Biochemist: The target is RNase H from Bacillaceae: MEMMNNSVKILLQTLEEELLKPEVRQSEERLNQLLADDFQEIGSSGRLFDKQDVLDRLPSEKPPKMILSNFSGRELAKDVALTTYSVHHQDKEKYTLRSSIWKKDTSGWRMTFHQGTITSKP

The starting minibinder is: QKYLTKKEIEEEIKKIAKRAKKEKGSKMPESELYKLLLEIVYLQYGLNPKISKKGFIELVERFAKVALRNNQ

Here is the predicted structure of the unmutated complex.
Amino acid sequence: MEMMNNSVKILLQTLEEELLKPEVRQSEERLNQLLADDFQEIGSSGRLFDKQDVLDRLPSEKPPKMILSNFSGRELAKDVALTTYSVHHQDKEKYTLRSSIWKKDTSGWRMTFHQGTITSKP
Amino acid sequence: QKYLTKKEIEEEIKKIAKRAKKEKGSKMPESELYKLLLEIVYLQYGLNPKISKKGFIELVERFAKVALRNNQ
């Protein structure tokens, strides 16, 4: 079992929760600080989105109500982490399982990959 | 824009840890919260030092809330 330092776990859990907040999702500046330049995301439709796609899309979306739970993190390599968690989409009573890869560089920890999958109640 | 010095960072974290412990029930001692927040700040800001004082305080307060919630 790969263990993650508790401080890194709290840091990444907080950053994941920040990305669910409407004011952060509507802020290009905050998104730029949290997403790596090579960021990629696989949407539930199976389409691949890059950082610019996210920056273009999120500020115009209606802010969703999302609750994070069951956060877990594992160190994959030096300065590389996998996070997993559940999200409850309160507006539609929908649940997703989420995973992200974070990488630390000179600018701090930034998300390099994200994928969400619709699931039944966790 | 003026950024926080190491001493100022430590002072603000100490204030935040004390304030956060007053507001939340948790088994984590204030001294442990302080050390944890200092480590988190070092992890993130040692690689991204350019943040305003207001932004710093808000972010560290969120680190504290998550830490205390996880250790209830």
């Amino acid at each position: 079992m790969e263990m993650m330092n508790n401080s890194v776990k709290i840091l990444l859990q907080t950053l994941e929760e920040e990305l669910l907040k409407p004011e952060v999702r509507q802020s290009e500046e905050r998104l730029n600080q949290l997403l790596a330049d090579d960021f990629q995301e696989i949407g539930s439709s199976g389409r691949l989105f890059d950082k610019q796609d996210v920056l273009d899309r999120l500020p115009s979306e209606k802010p969703p109500k999302m609750i994070l739970s069951n956060f877990s993190g594992r160190e994959l390599a030096k300065d590389v982490a996998l996070t997993t968690y559940s999200v409850h989409h309160q507006d539609k009573e929908k649940y997703t399982l989420r995973s992200s890869i974070w990488k630390k560089d000179t600018s701090g920890w930034r998300m390099t990959f994200h994928q969400g999958t619709i699931t039944s109640k966790p | 824009q003026k950024y926080l010095t190491k001493k100022e960072i430590e002072e603000e974290i100490k204030k935040i840890a004390k304030r956060a412990k007053k507001e939340k029930g948790s088994k984590m001692p204030e001294s442990e919260l302080y050390k944890l927040l200092l480590e988190i700040v070092y992890l993130q800001y040692g690689l991204n030092p350019k943040i305003s004082k207001k932004g710093f305080i808000e972010l560290v307060e969120r680190f504290a809330k998550v830490a205390l919630r996880n250790n209830q």

All structures and binding effects here are computed estimates awaiting experimental confirmation.

Is the I40->R/L47->Y variant a poorer binder than the starting design, our reference?

Structural biologist: Yes, it is predicted to be much poorer. Binder I40, on helix 2, rests against target S7, I10 and L11, while loop residue L47 makes no lasting contact. The variant cannot be placed reliably. Arginine probably suits that greasy patch badly, though the substitutions aren't separated.

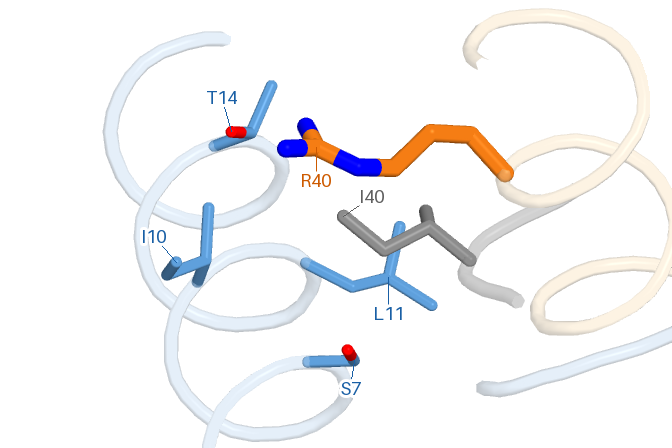
I40->R beside target S7, I10, L11 and T14, with the old side chain gray, the new orange and target residues blue. Only one of the repeated predictions is pictured each time, with dashes for its possible hydrogen bonds; the text follows the consensus of the predictions, so the two can differ.

Biochemist: I'm deciding whether to order L36->F. Does it bind better or worse than the reference?

Structural biologist: Worse; predicted binding drops. L36, also on helix 2, touches target S7 and I10. With phenylalanine no dependable binding mode emerges, perhaps because the rigid ring fits less well.

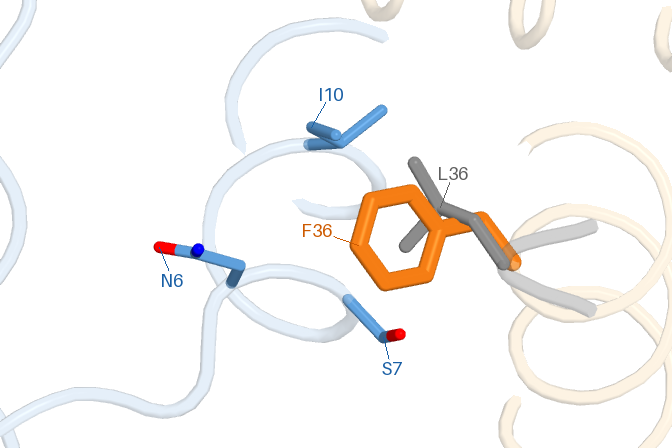
L36->F beside target N6, S7 and I10.

Biochemist: Does R69->F increase binding, decrease it or leave it unchanged?

Structural biologist: Predicted binding is about unchanged. R69, on helix 3, forms a salt bridge with target E17, whereas phenylalanine makes no stable contact. The bridge seems dispensable, but we keep arginine.

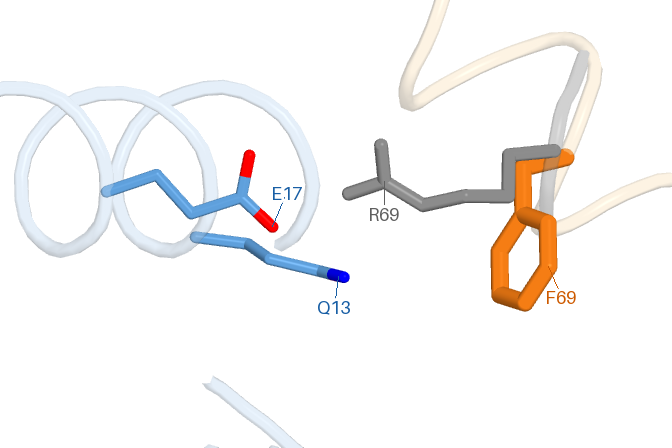
R69->F beside target Q13 and E17.

Biochemist: Would F63->R leave binding unaffected?

Structural biologist: No, predicted binding falls sharply. F63, on helix 3, lies against target L11 and T14, and the arginine variant's placement is uncertain. Trading a hydrophobic ring for a charge probably spoils that packing.

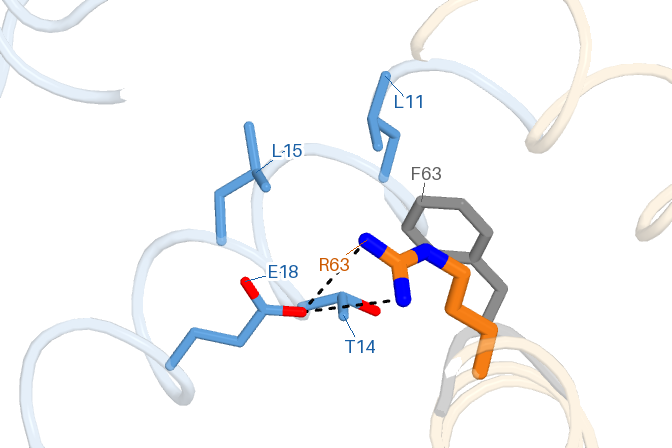
F63->R beside target L11, T14, L15 and E18.

Biochemist: Is binding lost with I40->V?

Structural biologist: No, it is predicted to improve, and this becomes the reference. Valine is a carbon smaller but still hydrophobic and beta-branched. It touches the same target S7, I10 and L11, so the contacts don't explain the gain.

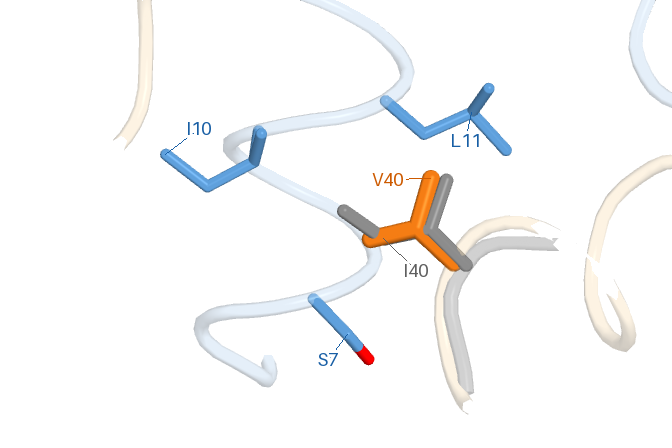
I40->V beside target S7, I10 and L11.

Biochemist: Is L36->Y/V66->F a poorer binder than this new reference?

Structural biologist: Yes, far poorer in the prediction. L36 touches target S7, and V66, on helix 3, nestles against target I10, Q13 and T14. The variant has no reliable placement. Either ring, or both, may crowd the target helix.

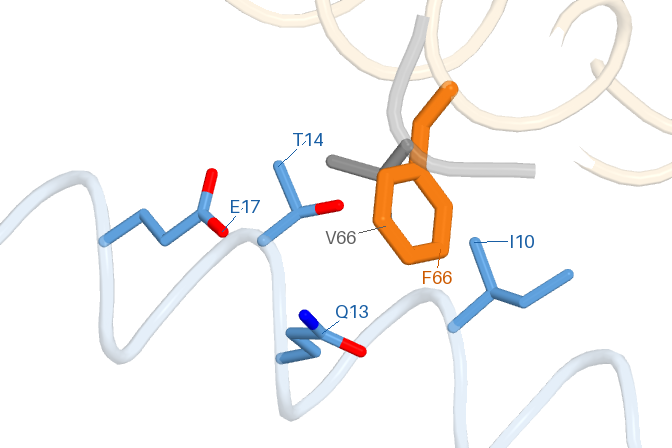
V66->F beside target I10, Q13, T14 and E17.

Biochemist: If I order L59->Q, should I expect better or worse binding?

Structural biologist: Expect worse. L59, on helix 3, has no persistent target contact. Glutamine touches target I42, but with the binder docked differently. The leucine may support the binder's own fold.

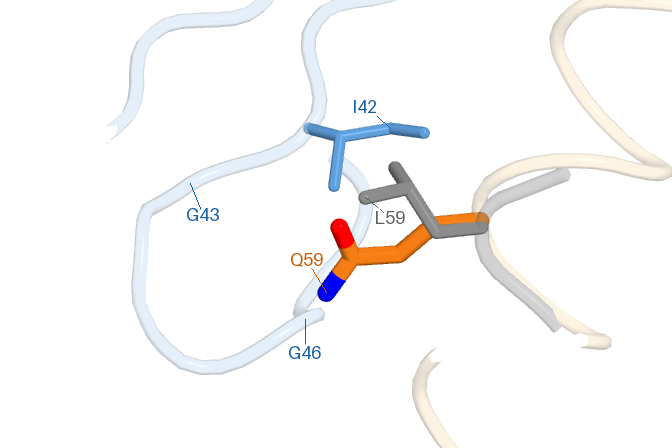
L59->Q near target I42, G43 and G46, with the old binder overlaid on the new pose.

Biochemist: How would you classify N70->T: increased, decreased or unchanged binding?

Structural biologist: Greatly decreased, as modelled. N70, on helix 3, hydrogen-bonds to target Q13, and with threonine the complex is uncertain. Threonine is shorter and less comfortable in helices, so it may fail to preserve that bond.

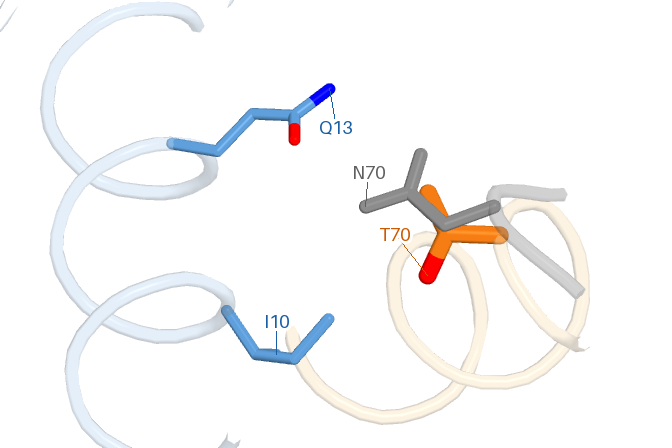
N70->T beside target I10 and Q13.

Biochemist: Is it true that L43->I would leave binding unaffected?

Structural biologist: No, predicted binding rises. On helix 2, L43 touches target S7 and V8; isoleucine instead meets target L11 and K104, while binder V40 loses target I10. Branching nearer the backbone may fit better against the leucine and the lysine's hydrocarbon stem. The reference now carries V40 and I43.

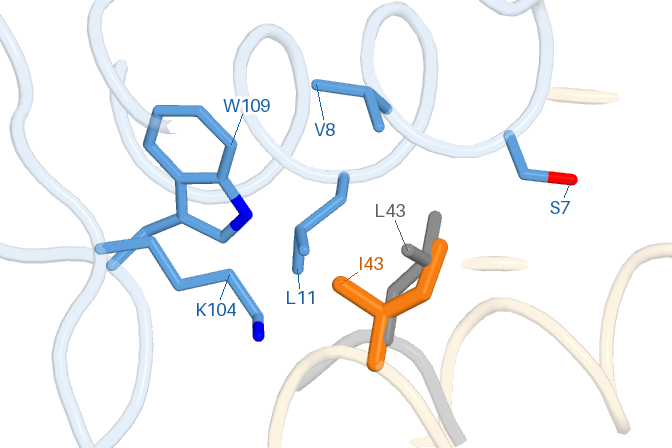
L43->I beside target S7, V8, L11, K104 and W109.

Biochemist: Is binding lost with L59->Q in this background?

Structural biologist: Yes, predicted binding declines. Where leucine has no regular partner on the target, glutamine touches target I42 and hydrogen-bonds to target Q115. These contacts belong to a different docking arrangement, so they don't simply add to the existing interface.

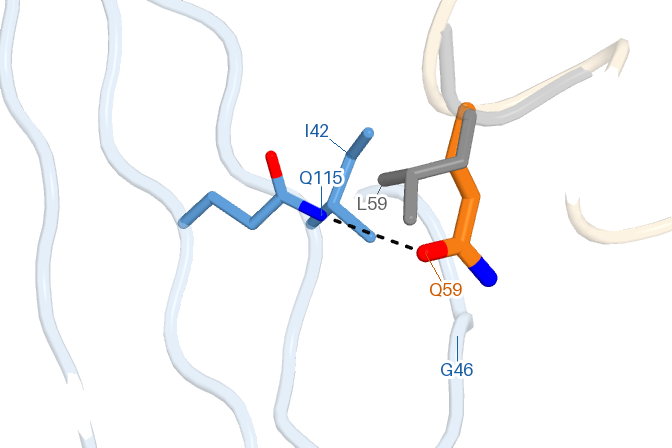
L59->Q near target I42, G46 and Q115, with the old binder overlaid on the new pose.

Biochemist: Is V66->E a poorer binder than the reference?

Structural biologist: Yes, it is expected to be much poorer. Valine fits against target I10, Q13 and T14; with glutamate, no convincing complex forms. Burying a charge there, near acidic target E17, is probably costly.

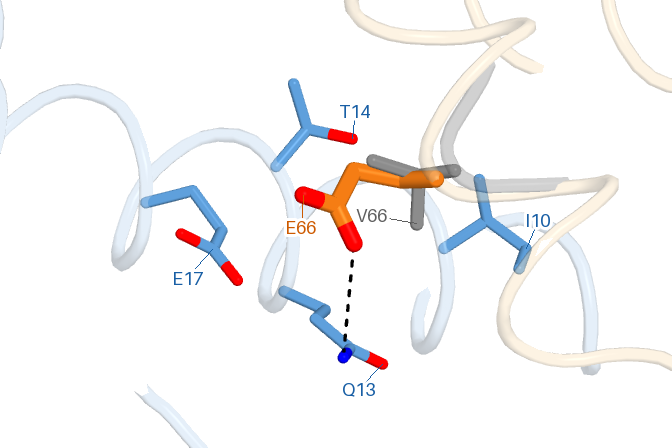
V66->E beside target I10, Q13, T14 and E17.

Biochemist: Suppose I order F63->Y/V66->Y. Better or worse?

Structural biologist: Predicted binding is far worse. F63 and V66 together cover target I10, L11, Q13 and T14, and the variant finds no dependable position. The hydroxyl at 63 or the bulk at 66 could be responsible.

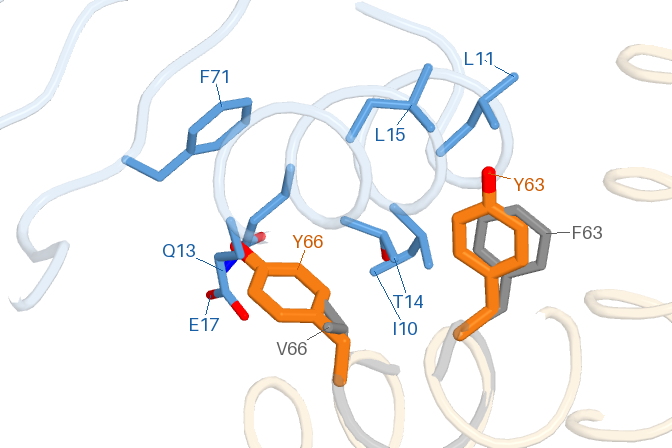
F63->Y/V66->Y near target I10, L11, Q13, T14, L15, E17 and F71, with the variant overlaid on the earlier pose.

Biochemist: Does binder K18->E increase binding, decrease it or leave it unchanged?

Structural biologist: Computed binding decreases greatly. Neither side chain at this helix 1 position keeps contact with the target, so contacts offer no explanation. Reversing the charge might disturb the binder's fold or longer-range electrostatics.

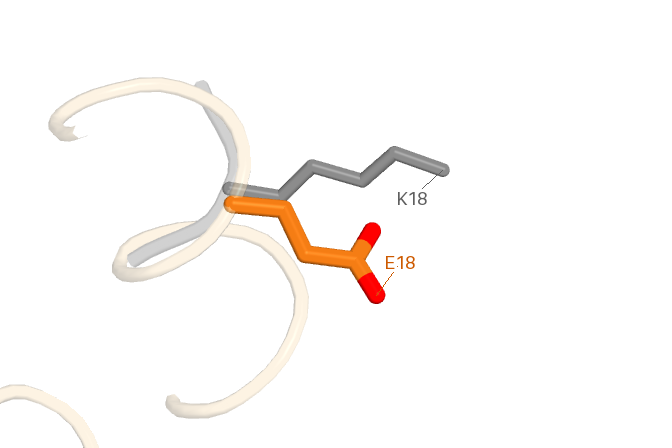
K18->E, with no target residue close enough to draw.

Biochemist: Would binding be unaffected by L36->E?

Structural biologist: No, predicted binding drops. Leucine now touches target I10. Glutamate keeps that contact, lies against target S7, and hydrogen-bonds to target N6 and S7, including the S7 backbone. Binder V40 regains target I10, while binder N70 loses it. The new bonds may not repay the cost of stripping water from a carboxylate.

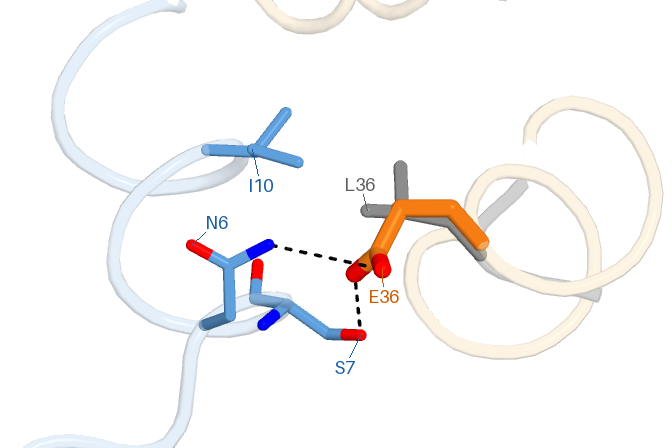
L36->E beside target N6, S7 and I10.

Biochemist: Is binding lost with L36->Y/V66->A?

Structural biologist: Yes, predicted binding declines steeply. L36 and V66 both touch target I10, with V66 also meeting target Q13 and T14. The variant's placement is unresolved. Tyrosine may crowd the interface or alanine leave a gap; we can't apportion the loss.

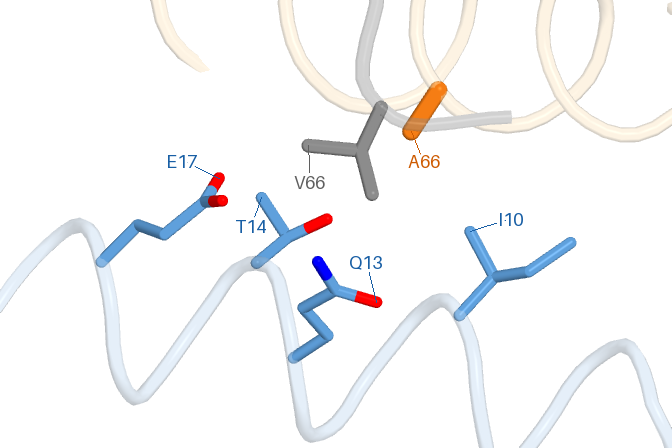
V66->A beside target I10, Q13, T14 and E17.

Biochemist: Is E39->D/V40->I a poorer binder than the reference?

Structural biologist: No, it is predicted to be better, and becomes the reference. On helix 2, the shorter aspartate keeps glutamate's packing and hydrogen bond with target S7. Restoring I40 adds target I10 to valine's contacts with target S7 and L11. Valine was favored earlier, so the preference may depend on neighboring I43, or aspartate may supply the gain.

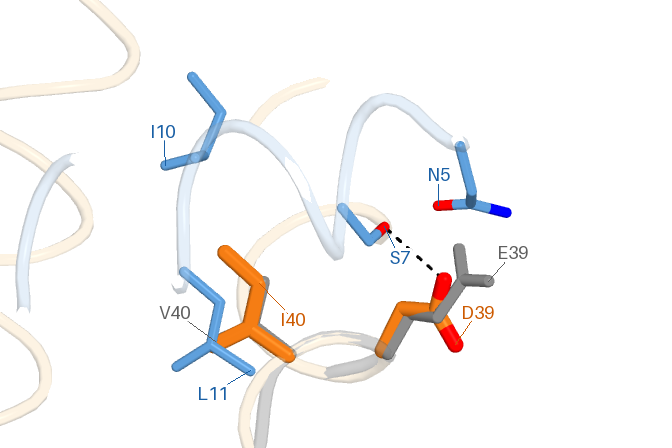
E39->D/V40->I beside target N5, S7, I10 and L11.

Biochemist: And if I order L59->Q on this reference, is it better or worse?

Structural biologist: Much worse, by prediction. Leucine still has no sustained target contact, and glutamine again meets target I42 in an altered orientation. The recurring shift suggests that leucine supports the interface indirectly.

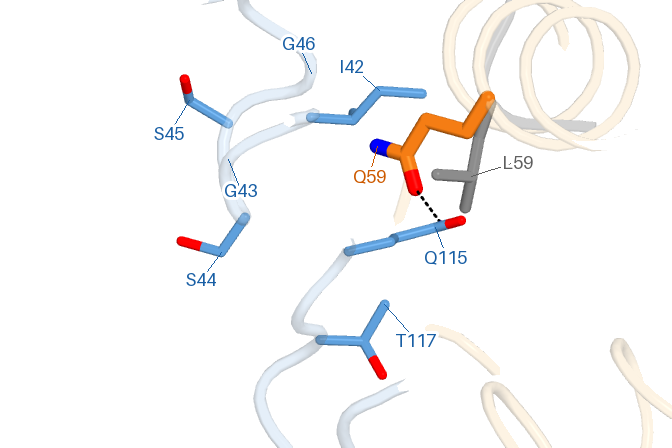
L59->Q near target I42, G43, S44, S45, G46, Q115 and T117, with the old binder overlaid on the new pose.

Biochemist: Which design is best overall?

Structural biologist: The one carrying E39->D/L43->I, with I40 restored. It has a confidently modelled interface and is predicted to bind far better than the start.

Its sequence is: QKYLTKKEIEEEIKKIAKRAKKEKGSKMPESELYKLLLDIVYIQYGLNPKISKKGFIELVERFAKVALRNNQ

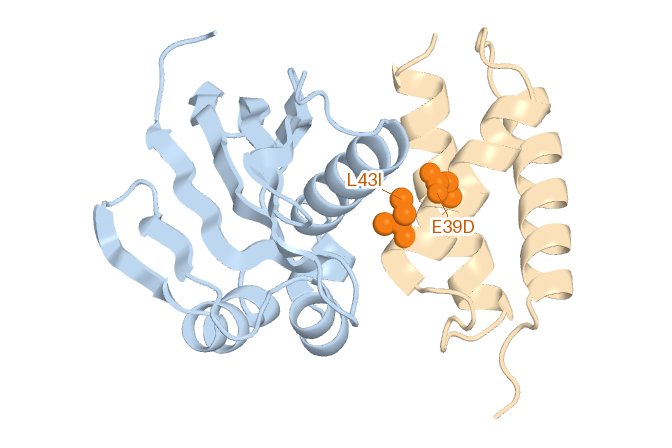
The final complex, with the target pale blue, the binder pale orange and side chains differing from the start as orange spheres.

Biochemist: What does this target want from a binder?

Structural biologist: The predictions favor hydrophobic cover for the target helix bearing S7, I10, L11 and T14. On the binder, that means leucine at 36, isoleucine or valine at 40 depending on context, phenylalanine at 63 and valine at 66, with A67 against target I10. Isoleucine is favored at 43, where it reaches target K104.

Around that core, binder D39 hydrogen-bonds to target S7, binder N70 to target Q13, and binder Q44 to the backbone of target W109. Binder R62 pairs with target E18, although neither Q44 nor R62 is varied. Binder R69's bridge to target E17 appears optional.

The predictions argue against charges at binder positions 36, 63 and 66, phenylalanine at 36 and threonine at 70. Arginine at 40 and rings or alanine at 66 are suspect, but appear only alongside other substitutions. They also favor keeping binder K18 and L59, even though neither steadily touches the target.